Student: The target is the Asp23/Gls24 family envelope stress response protein from an Anaerolineae bacterium.

Target sequence: MDEHYEMPPGEVIIAPGVLVTIVAMTAQAQPGVLRLSPRTPSPGLGRIRPRGATAEGLRIDLLDDGAVLVEVHVIADPSARLQDLGKVLQTEITRALEHMAGTRVEAVNVFIDEVEFDGAELKS

Starting minibinder: MSILEEAYEDLEEALASNDPDINENYAFGYMKSFIKYVKERDPEIFKKLLKLFEKHKYYFNKYGYKLEDFI

Co-folded model of the target and the binder:
């Protein structure tokens, strides 16, 4: 904590690339996430908010009020419970963005693009 | 219970849930990967997944997914 300088209350301005990094690190740290999906969500058809950032498996939209919408696409381990994984990702990504960036999160949309049954711990 | 049977029950429970975030965002990739894996490996689970798709086909169709997208 910097004791010589206080940030103005209620105002935190974070570059979208930093938000992408926070989300990527948080998602990949969760049990049951093998990696982010190798494709980048397209900003094309249906996009109405050009502000934000994209990366492999990630899309962050900045809303007019300064909040963010997060779209995260993961490749999952088949031993992970579907409901548990989705909720953990939503909760931890929201927490990380609020704590590390001071950003209000409108929603975290988690997509399980693929589950790796072939390479997973399905061996007896 | 095998991990495939546990995965089936997890997917079935998620699809029966009233949580729209779970139903809308999570189930497609899971169903697709699951069917692809068991189609030639576990006929019993494969049949169960086809029946599960049919039970929830309005949900999948709502988001533009048809059974042929999974086979």
């Amino acid at each position: 904590m910097d004791e010589h300088y206080e940030m103005p209350p209620g105002e935190v301005i974070i570059a979208p690339g930093v938000l992408v990094t926070i989300v990527a690190m948080t998602a990949q740290a969760q049990p049951g996430v093998l990696r982010l999906s190798p494709r980048t969500p397209s900003p094309g058809l249906g996009r109405i908010r050009p502000r934000g950032a994209t990366a492999e498996g990630l899309r962050i939209d900045l809303l007019d009020d300064g909040a963010v919408l997060v779209e995260v696409h993961v490749i999952a381990d088949p031993s992970a419970r579907l409901q548990d994984l989705g909720k953990v990702l939503q909760t931890e990504i929201t927490r990380a963005l609020e704590h590390m960036a001071g950003t209000r999160v409108e929603a975290v949309n988690v997509f399980i693009d693929e589950v790796e049954f072939d390479g997973a711990e399905l061996k007896s | 219970m095998s991990i495939l049977e546990e995965a089936y029950e997890d997917l079935e429970e998620a699809l029966a849930s009233n949580d729209p975030d779970i139903n809308e965002n999570y189930a497609f990739g899971y169903m697709k990967s699951f069917i692809k894996y068991v189609k030639e490996r576990d006929p019993e689970i494969f049949k169960k997944l086809l029946k599960l798709f049919e039970k929830h086909k309005y949900y999948f169709n709502k988001y533009g997914y048809k059974l042929e997208d999974f086979i």

Tutor: All structures and binding effects here are computed predictions, not laboratory measurements.

Student: Binder Leu11, in helix 1, grazes target Leu82, and binder loop residue Asp21 grazes target Gln90. Following L11R and D21N, how does binding compare?

Tutor: It's predicted to be worse, with no reliable pose, so the starting design remains our template, the best so far.

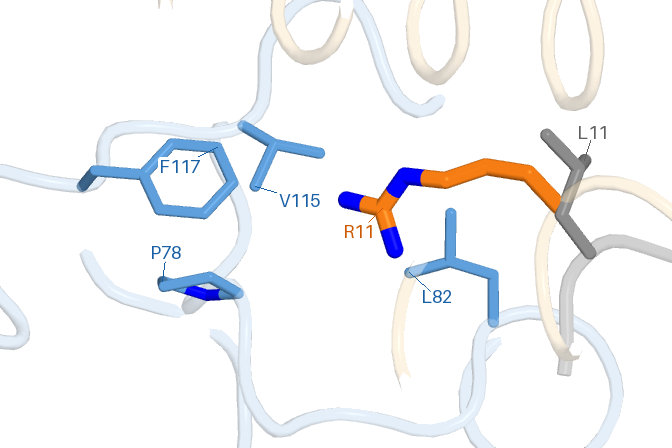
L11R (old side chain gray, new orange) near target Pro78, Leu82, Val115 and Phe117 (blue). Throughout, dashed lines are the polar contacts of just the one model drawn; the text goes by what most predictions agree on, which may be fewer bonds.

Student: Glu13 forms a salt bridge with target Arg81, and Phe34, in helix 2, rests against target Phe117. Any benefit from E13L and F34I?

Tutor: None, they're a predicted liability. The pose is uncertain, and either substitution could be responsible.

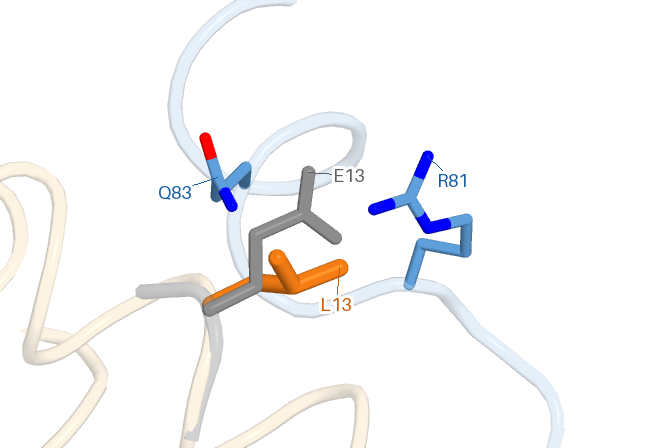
E13L, overlaid on the template's pose, near target Arg81 and Gln83.

Student: Leu4 meets target Phe117, and loop residue Ile22 meets target Gln83. Is L4Y with I22E an upgrade?

Tutor: No, a predicted downgrade, without dependable contacts to explain it.

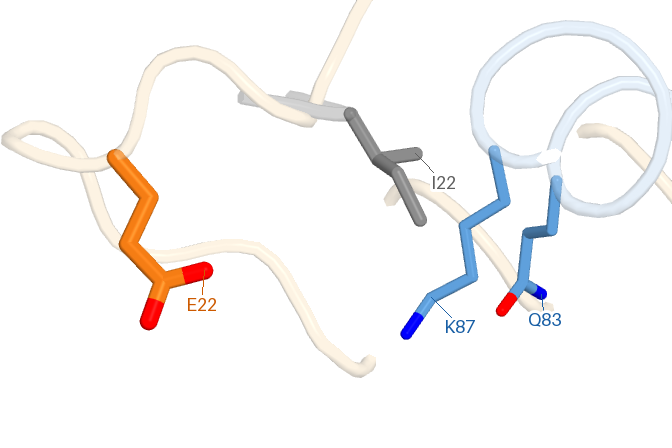
I22E, overlaid near target Gln83 and Lys87.

Student: Asp10 touches target Arg81 and hydrogen-bonds to the neighboring Leu82 backbone. How does D10N compare?

Tutor: Predicted binding is comparable, so it isn't kept. Asparagine bonds to the target backbone at Pro78, Ser79 and Ala80 instead, perhaps an even trade.

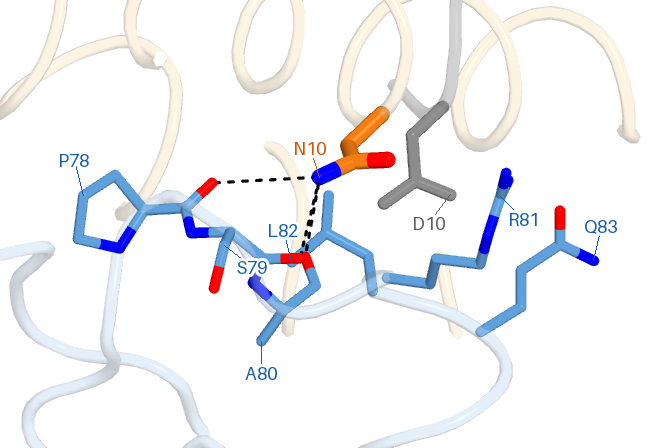
D10N beside target Pro78 through Gln83.

Student: Any benefit from D10M, L11A, E13H and F34H, at positions facing target Arg81, Leu82 and Phe117?

Tutor: None, modelled binding worsens and the pose is unresolved. Methionine's inability to replace aspartate's hydrogen bond may contribute.

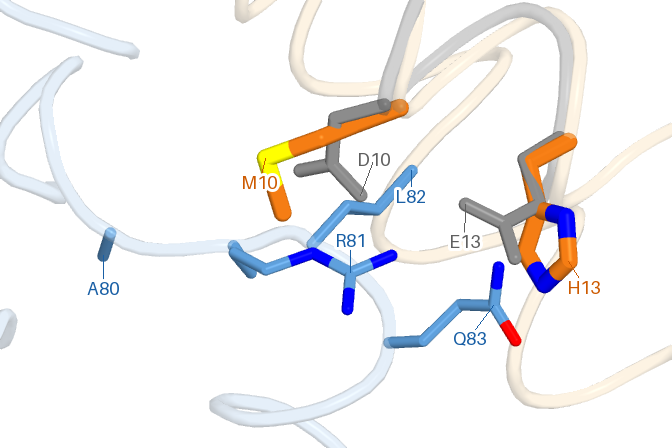
D10M and E13H, overlaid near target Ala80 through Gln83.

Student: Binder Tyr26 and Tyr30 bond to the target backbone at Gly86 and Pro78, while Leu11 and Asp19 skim target Leu82 and Lys87. Is combining L11N, D19A, Y26Q and Y30W an upgrade?

Tutor: No, a computed downgrade with no convincing placement. Replacing both tyrosines may disrupt helix 2's packing around target Leu82.

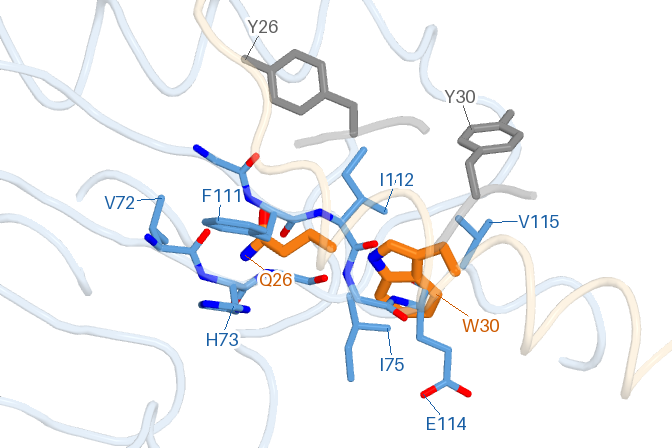
Y30W and Y26Q, overlaid near target Val72 through Ile75 and Val110 through Val115.

Student: Ile3 brushes target Ser79, and the binder's terminal Ile71 has no lasting contact. How does binding compare after I3K and I71L?

Tutor: It's predicted to be similar, although Lys3 reaches target Leu122. The template stays.

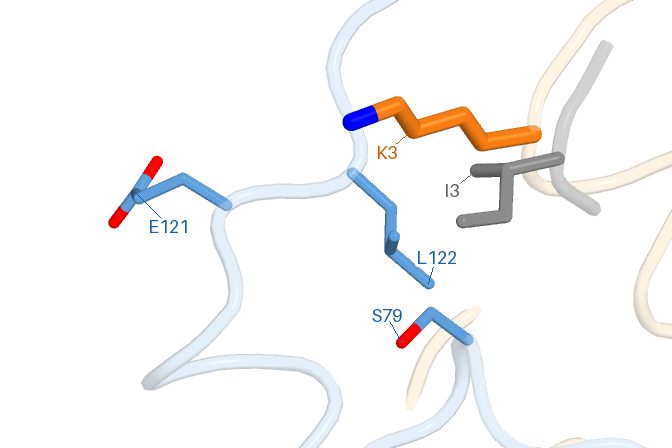
I3K near target Ser79, Glu121 and Leu122.

Student: Ile22 touches target Gln83, and loop residue Arg41 pairs with target Asp118. Any benefit from I22V and R41K?

Tutor: No predicted benefit or harm, and neither is kept. Valine retains the contact while lysine loses the salt bridge, suggesting that bridge is dispensable.

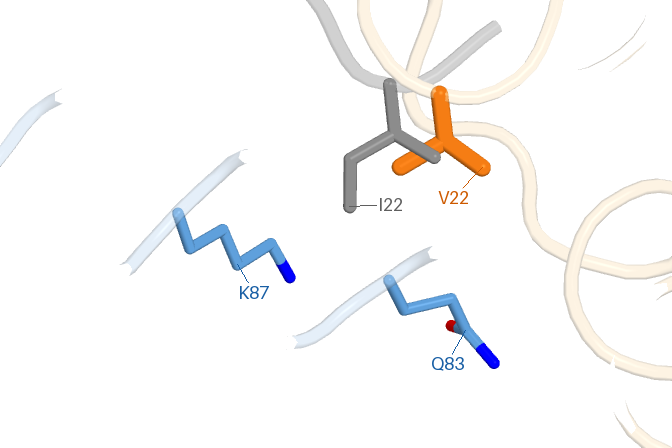
I22V near target Gln83 and Lys87.

Student: Is F34W, enlarging the ring against target Phe117, an upgrade?

Tutor: No, more of a predicted sidegrade, so Phe34 stays. Tryptophan also reaches target Pro78 and Val115, but losses elsewhere, including binder Tyr30's hydrogen bond, may cancel that gain.

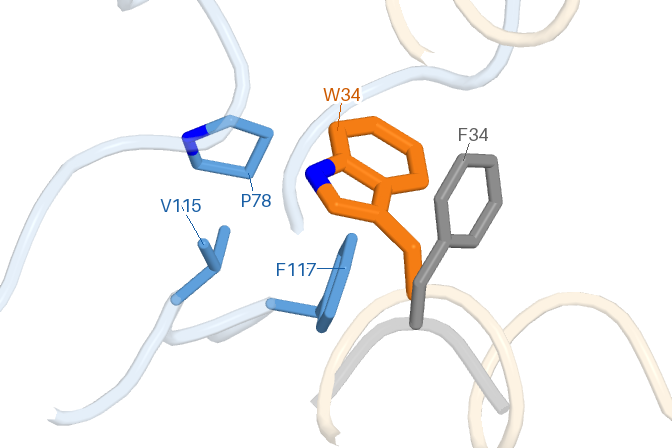
F34W near target Pro78, Val115 and Phe117.

Student: Binder Asp10 and Tyr30 bond to the target backbone, Gly29 grazes target Ile112 and Asp113, and Tyr37 meets target Phe117 and Asp118. How does a candidate with D10Y, G29K, Y30F and Y37I compare?

Tutor: It's expected to bind worse and has no clear pose. Lost hydrogen bonding or crowding at position 29 could contribute.

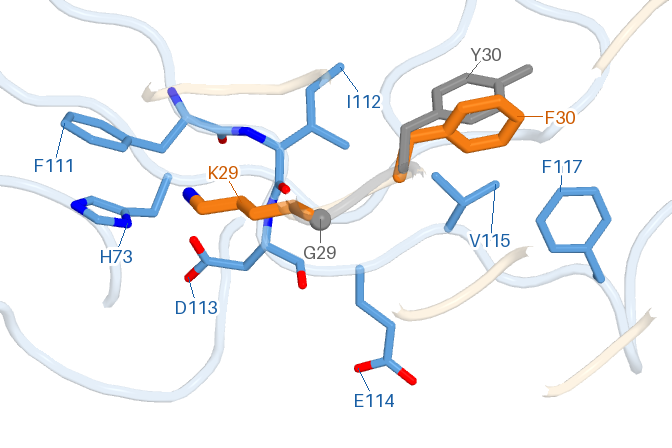
Y30F and G29K, overlaid near target His73, Phe111 through Val115, and Phe117.

Student: Asp10 bonds to target Leu82, while Tyr26 lies against target Leu82, Gly86, Val110 and Ile112. Any benefit from D10N with Y26Q?

Tutor: Yes, a predicted benefit, making this the template. Asn10 bonds to the backbone of target Pro78, Ser79 and Ala80, and Gln26 to that of target Val110. Glutamine's amide can donate and accept hydrogen bonds, which may suit this strand. Since D10N alone is neutral, Y26Q probably matters, though it may need Asn10.

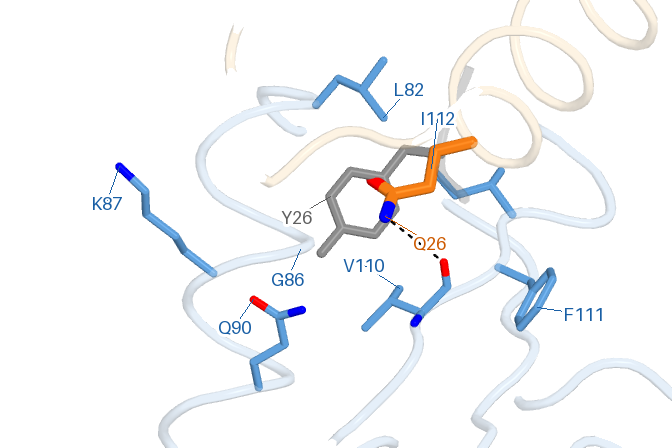
Y26Q near target Leu82, Gly86, Val110 and Ile112.

Student: Glu13 now only skims target Arg81 and Gln83. Is E13I an upgrade?

Tutor: No, a modelled sidegrade, and it isn't kept. Isoleucine hardly reaches Gln83, apparently exchanging one marginal contact for another.

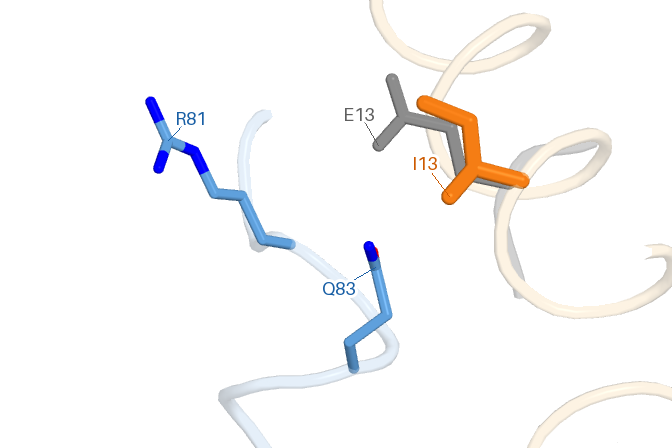
E13I near target Arg81 and Gln83.

Student: Binder Glu6 touches target Ser79, Asp21 grazes target Lys87, Ile22 meets target Gln83, and Glu40 has no steady partner. How does binding compare following E6M, D21N, I22L and E40K?

Tutor: It's predicted to be better, and all four enter the template. Met6 stays against Ser79, Asn21 brushes target Gln90, Lys40 remains free, and Leu22 shifts onto target Leu82. That hydrophobic pairing may help, but no substitution is isolated.

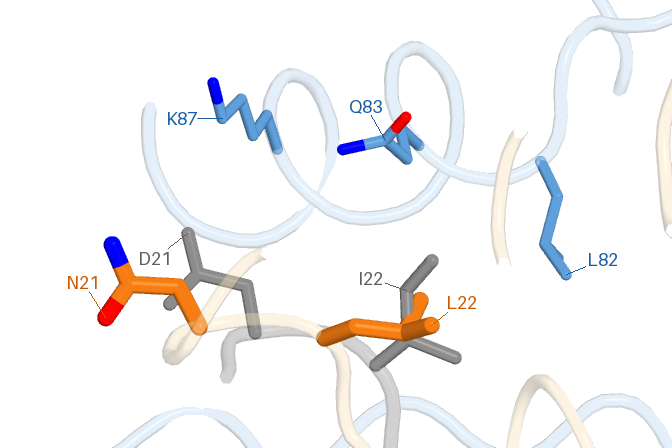
I22L and D21N near target Leu82, Gln83 and Lys87.

Student: Asn10 holds the target's loop backbone, Ser17 bonds to target Gln83, and Asn21 and Gly29 skim target Gln90 and Ile112. Any benefit from N10W, S17K, N21K and G29F?

Tutor: None, they're a large predicted liability, with no trustworthy pose. The bulkier side chains may sacrifice hydrogen bonds and crowd the interface.

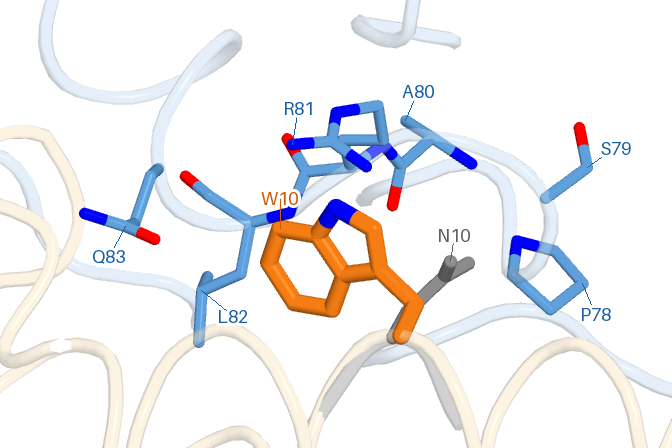
N10W, overlaid near target Pro78 through Gln83.

Student: In this template, Glu13 again forms a salt bridge with target Arg81. Is E13Y an upgrade?

Tutor: Yes, a predicted upgrade and the new template. Tyr13 lies against target Gln83, and binder Ile3 and Met6 gain contact with target Leu122, though Asn10 loses its bond to target Ser79. A broad ring may offer packing that isoleucine couldn't.

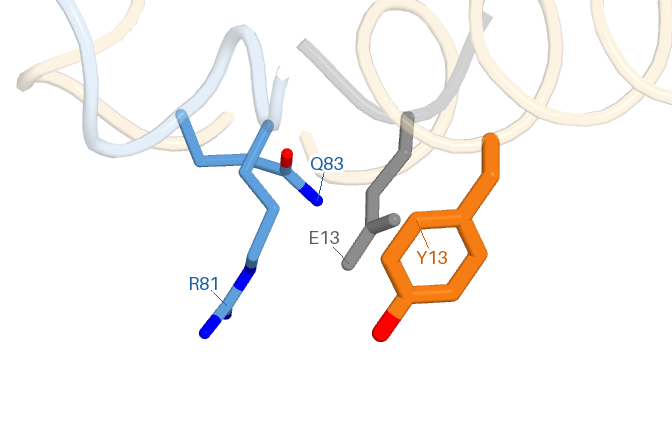
E13Y near target Arg81 and Gln83.

Student: Binder Gln26 bonds to target Gly86 and Val110, and Tyr30 to target Pro78, while Leu11 grazes target Leu82 and Phe34 meets target Phe117. How does a candidate with L11K, Q26E, Y30S and F34L compare?

Tutor: Predicted binding is far worse, with no settled pose. Removing two rings and putting a negative charge near backbone carbonyls are plausible causes.

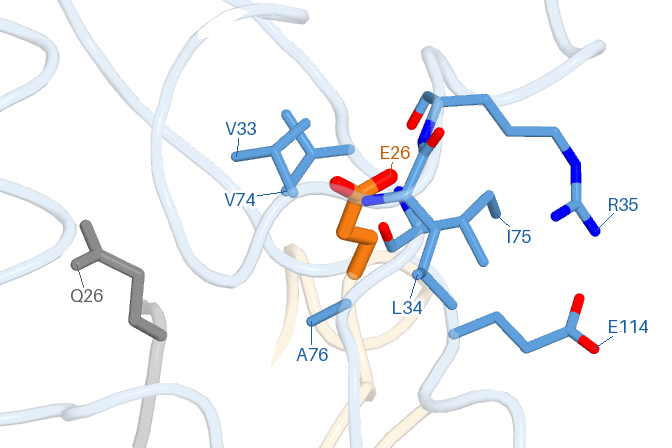
Q26E, overlaid near target Val33 through Arg35, Val74 through Ala76, and Glu114.

Student: Leu4 rests on target Phe117, and Tyr13 on target Gln83. Any benefit from L4V and Y13E?

Tutor: None, they're a computed liability. The salt bridge to target Arg81 returns, but Val4 scarcely reaches Phe117, and Ile3 loses target Ala120 and Leu122. Packing seems more valuable here than the charge pair.

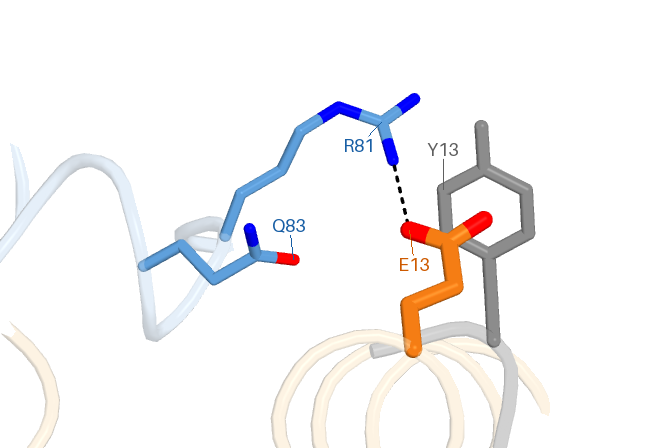
Y13E near target Arg81 and Gln83.

Student: Binder Ile3 and Met6 touch target Pro78 and Leu122, while Gln26 and Ser33 bond to the target backbone, including Val110 and Val115. Is combining I3V, M6Y, Q26Y and S33L an upgrade?

Tutor: No, a large predicted downgrade without a credible pose. Losing hydrogen bonds along the target strand may contribute.

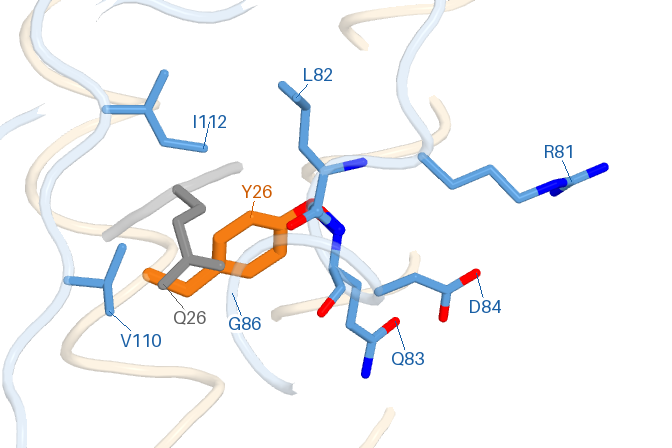
Q26Y near target Leu82, Gly86, Val110 and Ile112.

Student: Which candidate is best overall?

Tutor: The one carrying E6M, D10N, E13Y, D21N, I22L, Y26Q and E40K, predicted to bind far better than the start, with a confidently modelled interface: MSILEMAYENLEYALASNDPNLNENQAFGYMKSFIKYVKKRDPEIFKKLLKLFEKHKYYFNKYGYKLEDFI

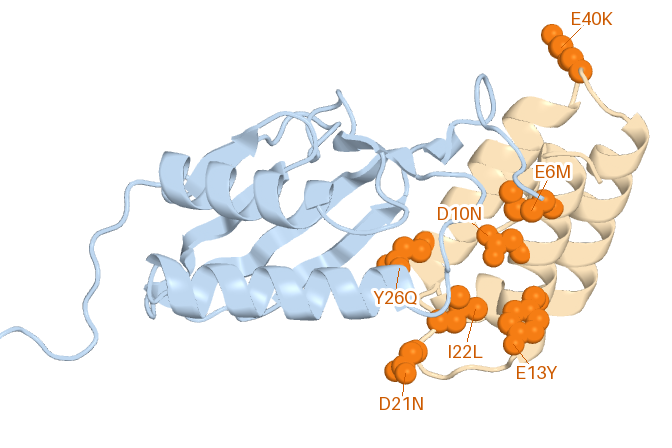
The final complex, with target pale blue, binder pale orange and changed side chains as orange spheres.

Student: What does this target want from a binder?

Tutor: The predictions favor hydrogen bonds to its backbone: from binder Asn10 to Pro78 and Ala80, Gln26 to Gly86 and Val110, Tyr30 to Pro78, and Ser33 to Val115. Around these, they favor hydrophobic and aromatic packing: Leu4, Ala7, Phe34 and Tyr37 on target Phe117, Ile3 and Met6 on target Pro78 and Leu122, Leu22 on target Leu82, and Tyr13 on target Gln83.

They disfavor trading packing for a salt bridge. Bulky replacements at binder positions 10, 29 and 33, and losing Leu11 or Tyr30, also look risky, though those warnings come only from combined substitutions.